Nanobody mutants against a DUF1844 domain-containing protein

The target is a DUF1844 domain-containing protein from a Euryarchaeota archaeon: MSDEEFFNNEDSYRFFQLVHMFQRTVMMNLGLMEYEGERFYDLNEAKEGIELLRMLQKKTAGNLDDKETKILSGVISEVQMAFVSAPEREVEYNKNKEEEEKIKQAFTNPKDGPAETILEEE

The starting nanobody, numbered sequentially along its chain, is: EVQLVESGGGLVQPGRSLTLSCAASGFTDNIPRMGWYRQAPGKQRELVAAISIFWTLDADSVKGRFTISRDNAKNSIYLQMNSLRPEDTALYYCAASEYDDFSWFKYWGQGTQVTVSS

Modelled complex:
């Protein structure tokens, strides 16, 4: 109700909801949020989502008010920034996951685990 | 748990300035949008300003006088209020969104009172 007043009309609010849907899908494919408890990383799908937002911007040119224009342009910039930095984030994610697997393996076999060996040598 | 805590309200004379702050905690992801609302006695709550990473929007009634800003490292937003008028007297609320929700804002603070009077 108060949100609709900010957007001037129902169609502007629905336009924001559509833009938000694509933004959310891009962020999911960049590994920045989970969908149903599962993490995704798919740069091709993320790129397609960004291209859809660019197409939307092109096709709506001349028909958006100032608020709609600012929001769409800003969302496109946000997802592009997230896309460019995604490979570095994925390298860090994989390093952390590998370290977690090593720690889990050490606890699963405590007799042969590195942590148990290190403690005994002290 | 998600929390939004406003601060910086008070009693000021017309023409003076105040800076409101809102600290967000308990969020696991980046916050897509944050904003400031206000509610004067007997009136409906109205959006004053909203901010994302690459855009800001202001209500016409405060354009040129209020400036919203964001510190992503601290998950905080601010509202610099200049040239305050008696009609700016209201309870000011911080609001935040999340990616997995289609409403404009989902989370709300308890508010900080701003009173502009002689």
């Amino acid at each position: 109700m108060s949100d609709e007043e900010f957007f001037n009309n129902e169609d502007s609010y629905r336009f924001f909801q559509l833009v938000h849907m694509f933004q959310r899908t891009v962020m999911m494919n960049l590994g920045l949020m989970e969908y149903e408890g599962e993490r995704f990383y798919d740069l091709n799908e993320a790129k397609e989502g960004i291209e859809l937002l660019r197409m939307l911007q092109k096709k709506t040119a001349g028909n958006l008010d100032d608020k709609e224009t600012k929001i769409l342009s800003g969302v496109i910039s946000e997802v592009q920034m997230a896309f460019v930095s995604a490979p570095e984030r994925e390298v860090e994610y994989n390093k952390n996951k590998e370290e977690e697997e090593k720690i889990k393996q050490a606890f699963t076999n405590p007799k042969d685990g590195p942590a148990e060996t290190i403690l005994e040598e002290e | 748990e998600v929390q939004l805590v406003e601060s910086g309200g008070g009693l000021v004379q017309p023409g003076r300035s105040l800076t409101l702050s809102c600290a967000a905690s308990g969020f696991t992801d980046n916050i897509p949008r944050m904003g400031w609302y206000r509610q004067a006695p007997g009136k409906q709550r109205e959006l004053v300003a909203a901010i994302s990473i690459f855009w800001t929007l202001d209500a016409d009634s405060v354009k040129g006088r209020f400036t919203i800003s964001r510190d992503n490292a601290k998950n905080s937003i601010y509202l610099q209020m200049n040239s305050l008028r008696p009609e700016d007297t209201a309870l000011y609320y911080c609001a935040a969104s999340e990616y997995d929700d289609f409403s404009w804002f989902k989370y709300w603070g308890q508010g900080t009172q701003v009173t502009v009077s002689s």

All structures and effects described here come from computation, and none has been measured in the laboratory.

1. What does p.Phe105Tyr do in the binder's CDR3, where Phe105 only grazes target Asp3? Prediction: It is expected to reduce affinity greatly, and no reliable bound arrangement emerges. So faint a contact does not explain the loss, though the added hydroxyl may disturb packing around the loop.

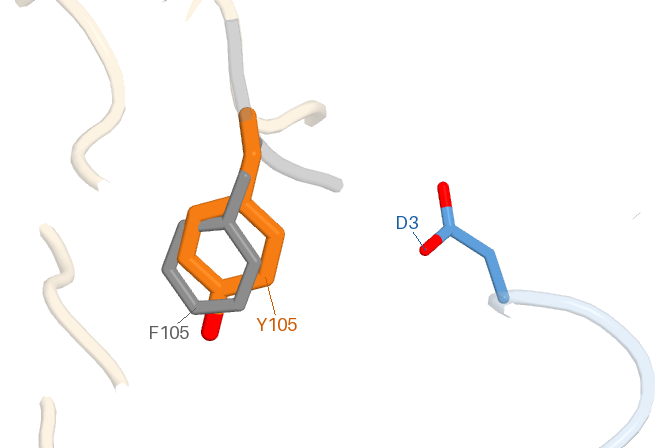
p.Phe105Tyr is overlaid on the baseline pose near target Asp3, with the old side chain gray, the new one orange and target residues blue. In every panel, a dashed line is a polar contact in that particular model; only those that persist from model to model count as bonds in the text.

2. What happens when p.Pro32Glu in CDR1 is paired with p.Phe102Gln in CDR3? Pro32 has no lasting target contact, while Phe102 rests against target His20 and Met21. Prediction: Modelled affinity increases, and both mutations enter the baseline. Gln102 just brushes target Tyr13 and Gln17, and Glu32 lies near the like-charged target Glu78. Binder Tyr99 takes over contact with target Met33 from binder Asp100, which also loses its salt bridge to target Arg24. These contacts do not readily explain the gain, and neither mutation can be credited alone.

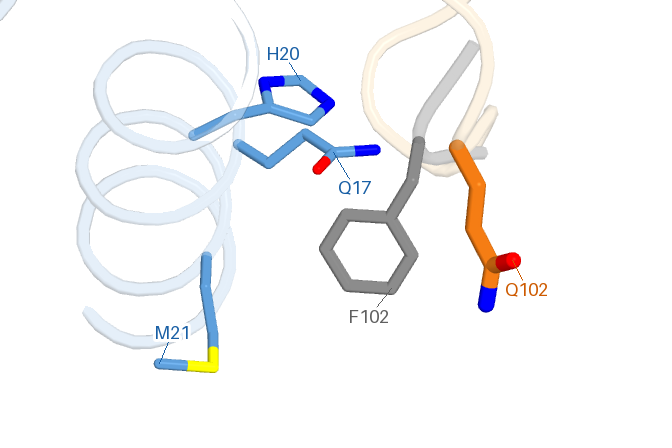
p.Phe102Gln is shown with target Gln17, His20 and Met21.

3. How does the binder respond to p.Arg33Val with p.Gln102Asn? Arg33 in CDR1 lies against target Phe16, and Gln102 lightly touches target Tyr13 and Gln17. Prediction: Computed affinity decreases sharply, with no dependable pose. Both side chains become shorter and may lose reach, but their effects cannot be separated.

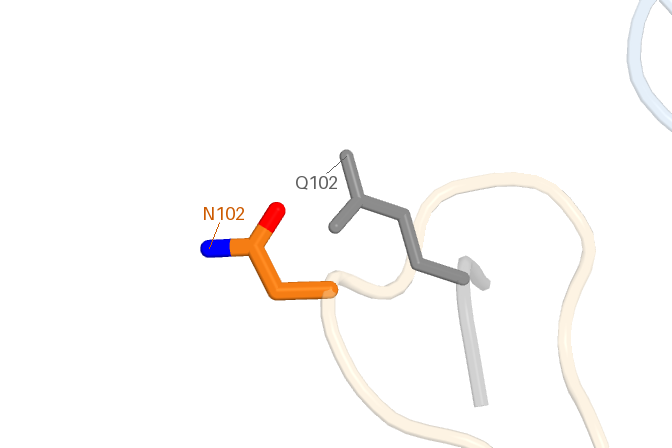
p.Gln102Asn is overlaid on the baseline pose, with no target residue close enough to draw.

4. What if p.Arg33Tyr and p.Leu57Phe bring in aromatic rings? Arg33 contacts target Phe16, and Leu57 in CDR2 nestles among target Phe6, Lys67, Lys70 and Ile71. Prediction: The pair is expected to reduce affinity severely, leaving the binder's placement uncertain. A ring may crowd the space at position 57, although losing Arg33 could also be responsible.

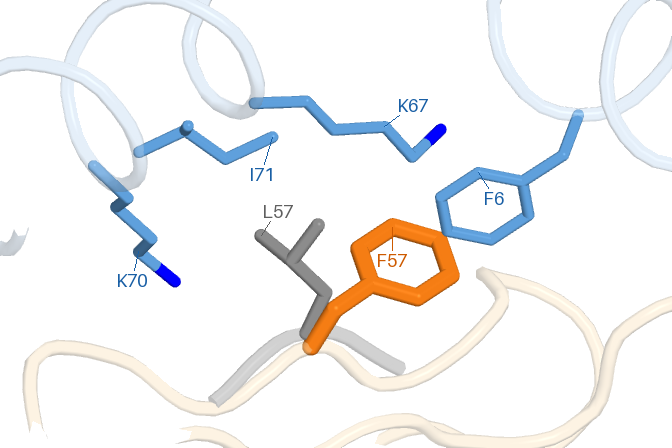
p.Leu57Phe is overlaid on the baseline pose among target Phe6, Lys67, Lys70 and Ile71.

5. What follows from p.Trp55Ala in CDR2, where the indole covers target Lys70, Ile71 and Gly74? Prediction: A large decrease in affinity is expected, and the complex cannot be modelled with confidence. Glycine leaves room on a helix surface for a broad ring, and alanine is probably too small to fill it.

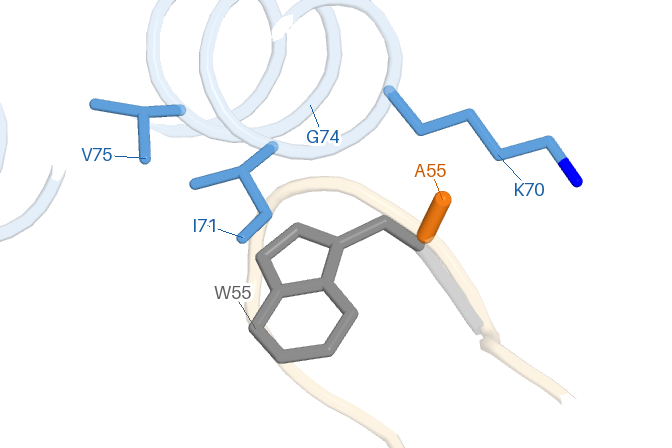
p.Trp55Ala is overlaid on the baseline pose beside target Lys70, Ile71, Gly74 and Val75.

6. Does moving a branch point matter, as in p.Leu57Ile? Leu57 touches target Phe6, Lys67, Lys70 and Ile71. Prediction: The mutation is expected to enhance affinity and joins the baseline. Ile57 retains Lys67 and Ile71, while framework Tyr37 and Arg45 now reach target Phe6 and Met1, respectively. Binder Ile53 loses contact with target Glu78, and binder Tyr99 loses a backbone hydrogen bond to target His20. The new shape may let the framework settle closer to the target's N-terminus.

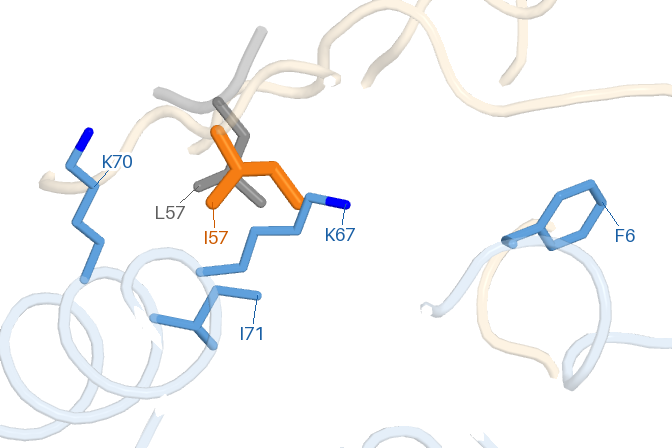
p.Leu57Ile is shown with target Phe6, Lys67, Lys70 and Ile71.

7. What about exchanging aromatics with p.Trp55Tyr? In this baseline, Trp55 leans on target Ile71 and Gly74. Prediction: Modelled affinity decreases steeply, and no convincing pose is found. Together with the alanine mutant, this suggests that the site needs the indole's particular size and shape.

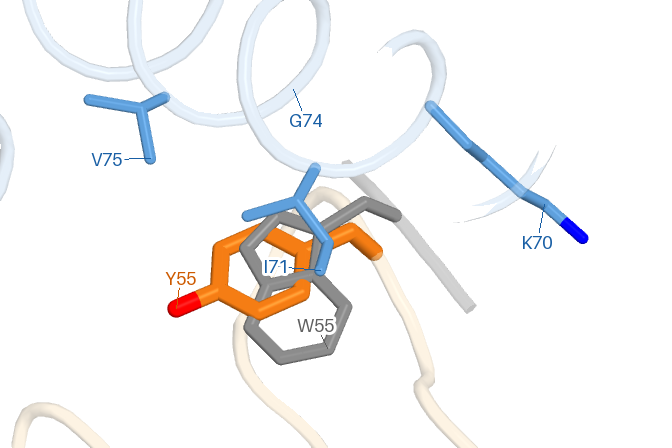
p.Trp55Tyr appears beside target Lys70, Ile71, Gly74 and Val75.

8. How does p.Phe54Glu fare in CDR2, where Phe54 lies across target Gly74, Ser77 and Glu78? Prediction: It is expected to reduce affinity greatly. Glu54 keeps those neighbours, adds target Met81, and forms a hydrogen bond to Ser77 and a backbone hydrogen bond to Glu78. Further hydrogen bonds appear elsewhere, but binder Tyr99 loses its own to Glu78, and some packing on target Phe6 and Met33 disappears. Replacing a nonpolar ring with a negative charge beside Glu78 probably costs more than the new bonds repay.

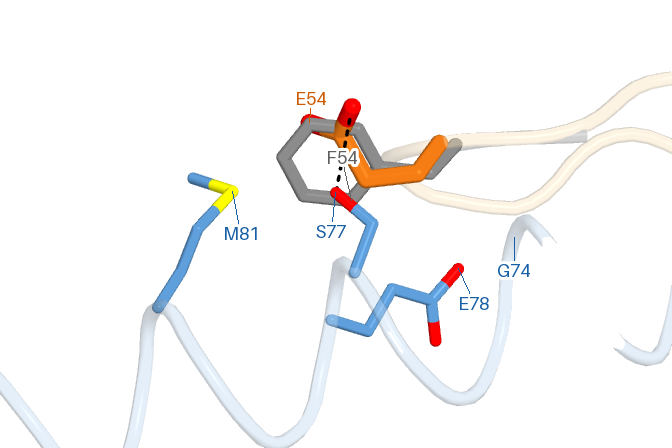
p.Phe54Glu is shown with target Gly74, Ser77, Glu78 and Met81.

9. What is the effect of p.Ser103Asp in CDR3, where serine skims target Asp3? Prediction: Computed affinity decreases. Asp103 remains in marginal contact with Asp3, and binder Ile57 picks up target Phe6. Repulsion between the aspartates is a plausible cause.

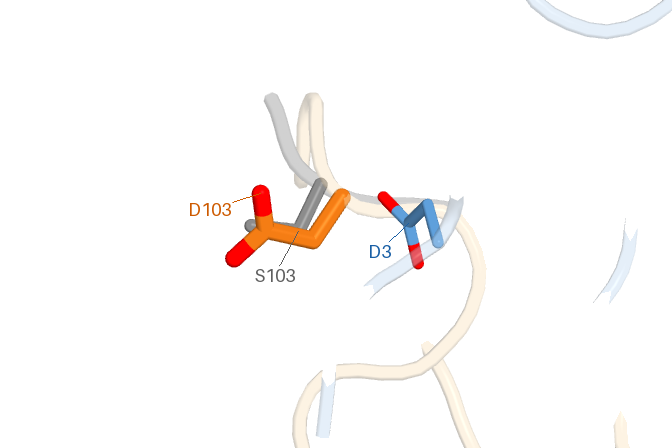
p.Ser103Asp appears near target Asp3.

10. What if p.Phe54Met puts a flexible chain where the ring meets target Gly74, Ser77 and Glu78? Prediction: Expected affinity is essentially unchanged, so the baseline keeps Phe54. Met54 holds the same contacts and extends to target Met81, while binder Ile53 regains Glu78. Nonpolar bulk seems to matter more here than aromaticity.

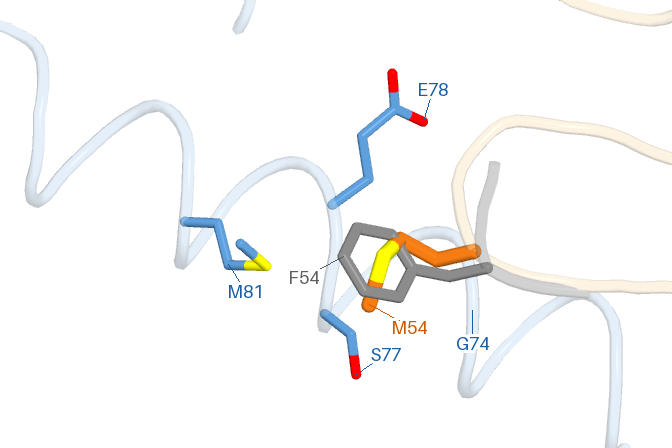
p.Phe54Met is drawn with target Gly74, Ser77, Glu78 and Met81.

11. And what of p.Phe54His, which changes the ring facing target Gly74, Ser77 and Glu78? Prediction: This mutation is expected to reduce affinity. His54 touches the same target residues as methionine does, while binder Tyr99 loses target Met33. With such similar contacts at position 54, histidine's greater polarity is a likely drawback.

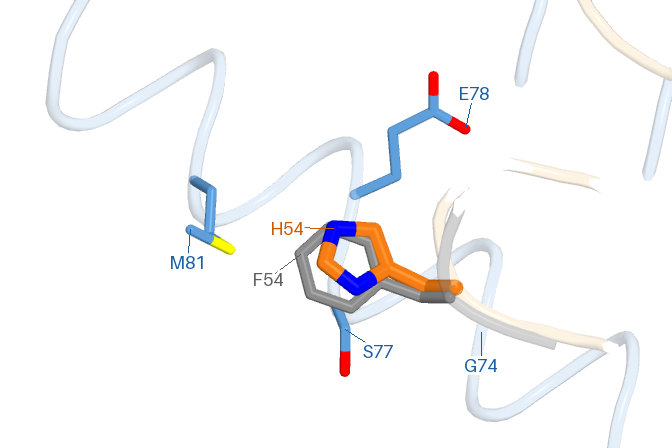
p.Phe54His appears with target Gly74, Ser77, Glu78 and Met81.

12. What does p.Asp58Tyr do in CDR2, where Asp58 makes only glancing contact with target Lys67? Prediction: Modelled affinity decreases greatly. Tyr58 touches Lys67 just as lightly, so the contacts leave the result unexplained. The aspartate may offer longer-range attraction to the lysine or support the shape of CDR2.

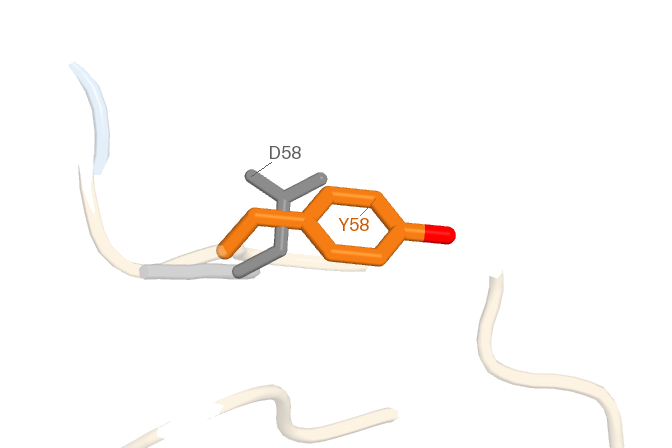
p.Asp58Tyr is shown with no target residue near enough to draw.

13. How does p.Phe105Tyr behave in the current baseline, with Phe105 still at the fringe of target Asp3? Prediction: Once again a large decrease in affinity is expected, without a trustworthy pose. The hydroxyl appears poorly tolerated in either background.

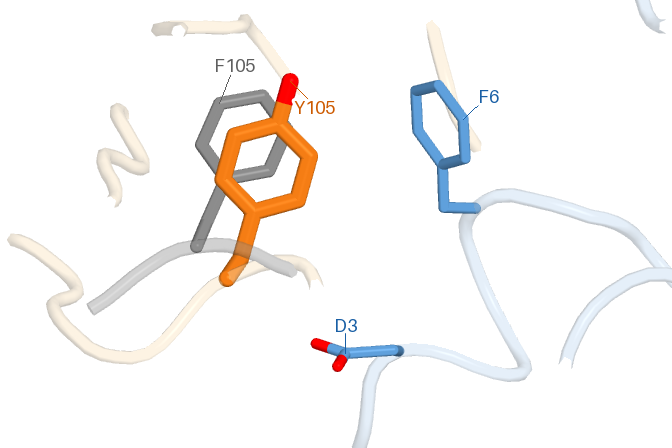
p.Phe105Tyr is drawn with target Asp3 and Phe6.

14. What comes of p.Ser52Gly, at a CDR2 position with no persistent target contact? Prediction: Computed affinity increases, and this mutant becomes the baseline. Gly52 makes no stable contact either, but binder Ile53 now meets target Glu78 and binder Trp104 meets target His20, which loses a hydrogen bond from binder Arg33. The benefit is probably indirect, with glycine giving the loop room or freedom to adjust.

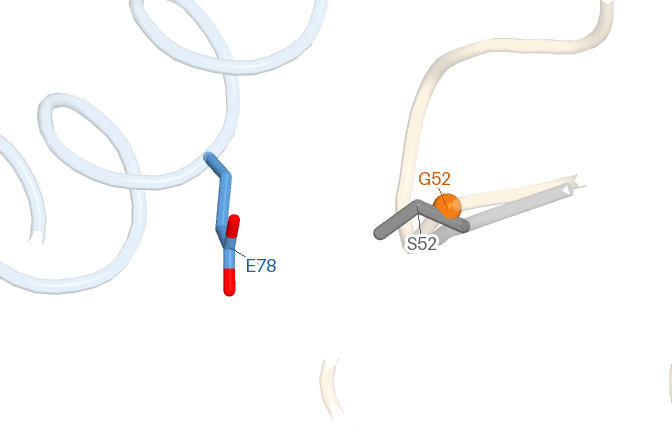
p.Ser52Gly is shown with target Glu78.

15. What happens with p.Phe54Thr, which replaces the ring over target Gly74, Ser77 and Glu78? Prediction: A decrease in affinity is expected. Thr54 hydrogen-bonds to the backbone of Gly74 and contacts Gly74 and Glu78, but no longer Ser77. The new bond apparently cannot make up for the smaller nonpolar surface.

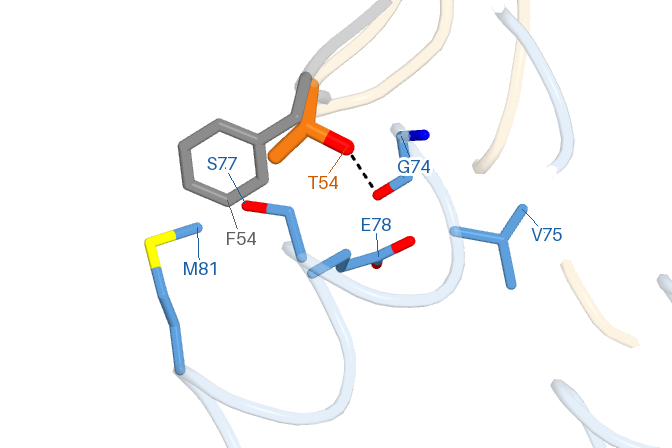
p.Phe54Thr appears with target Gly74, Val75, Ser77, Glu78 and Met81.

16. How does p.Trp104His play out in CDR3? Trp104 sits against target Asp3, Phe6, Phe7, His20 and Ile71, with a backbone hydrogen bond to Asp3. Prediction: The mutation is expected to reduce affinity drastically, and the binder cannot be placed reliably. Histidine is probably too small and polar to bridge these separate stretches of the target.

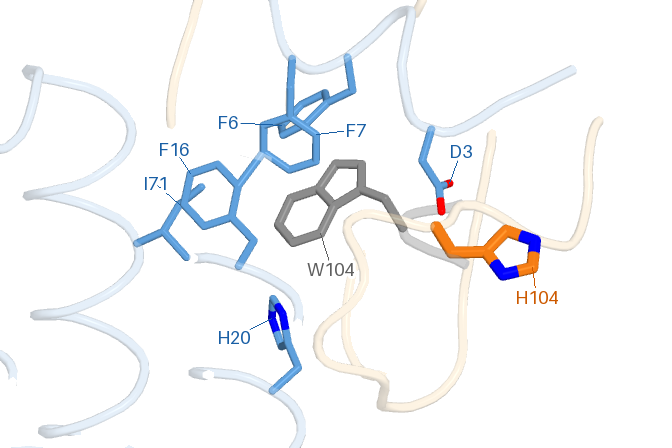
p.Trp104His is overlaid on the baseline pose among target Asp3, Phe6, Phe7, Phe16, His20 and Ile71.

17. What does p.Arg33Asn do, given that Arg33 now only brushes target His20? Prediction: Modelled affinity decreases sharply. Asn33 has no sustained target contact, and binder Glu32 loses its packing against target Gln23. Binder Tyr99 nevertheless gains a backbone hydrogen bond to target Arg24, and binder Trp104 reaches target Phe16. The contacts hardly account for so large a loss; arginine may organize neighbouring side chains or offset their negative charge.

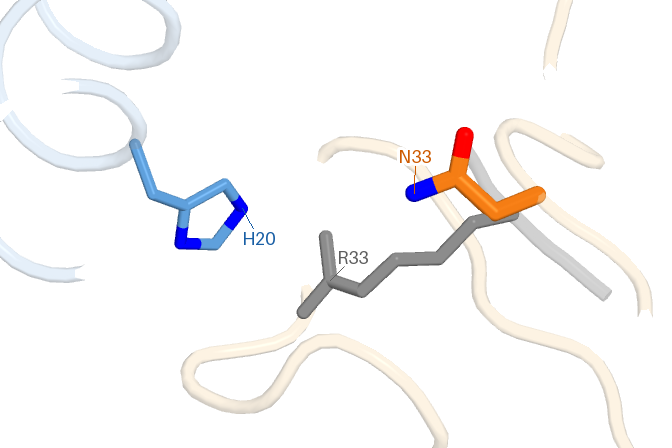
p.Arg33Asn is shown with target His20.

The best design overall is mutant 14, which carries p.Pro32Glu, p.Ser52Gly, p.Leu57Ile and p.Phe102Gln. Its predicted affinity is far higher than that of the starting nanobody, and its interface is modelled with moderate confidence.

Its sequence is: EVQLVESGGGLVQPGRSLTLSCAASGFTDNIERMGWYRQAPGKQRELVAAIGIFWTIDADSVKGRFTISRDNAKNSIYLQMNSLRPEDTALYYCAASEYDDQSWFKYWGQGTQVTVSS

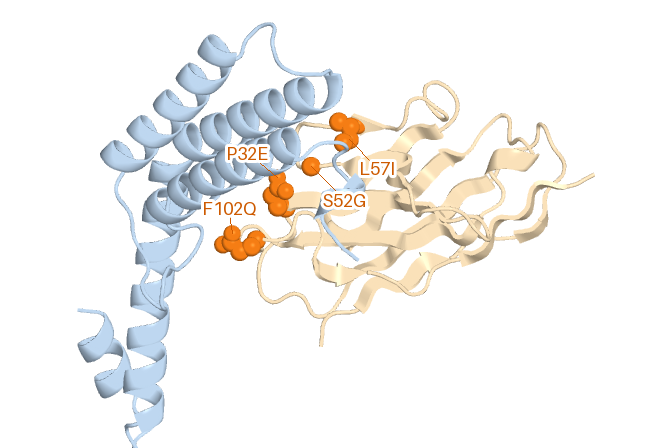
The final complex shows the target in pale blue and the binder in pale orange, with side chains that differ from the start as orange spheres.

What, then, does this target want from a binder? The predictions favor a largely nonpolar CDR2 face against the target helix spanning Lys67 to Met81: phenylalanine or methionine at 54, tryptophan at 55 and isoleucine at 57, supported by glycine at 52. In CDR3 they favor Trp104, which links target Phe6 and Phe7 with His20 and Ile71. Binder Tyr99, never varied here, contacts target Gln23, Met27 and Met33 and hydrogen-bonds to Glu78. Binder Tyr37, Leu47, Ala50 and Phe105 gather around target Phe6, while framework Arg45 forms a salt bridge with target Glu5.

The predictions also favor binder Glu32 and Gln102 as a pair, and keeping Arg33 and Asp58 despite their faint contacts. They disfavor shrinking either interface tryptophan at 55 or 104, adding a hydroxyl to Phe105, placing aspartate at 103 near target Asp3, and putting a polar or acidic side chain at 54, even one that adds hydrogen bonds.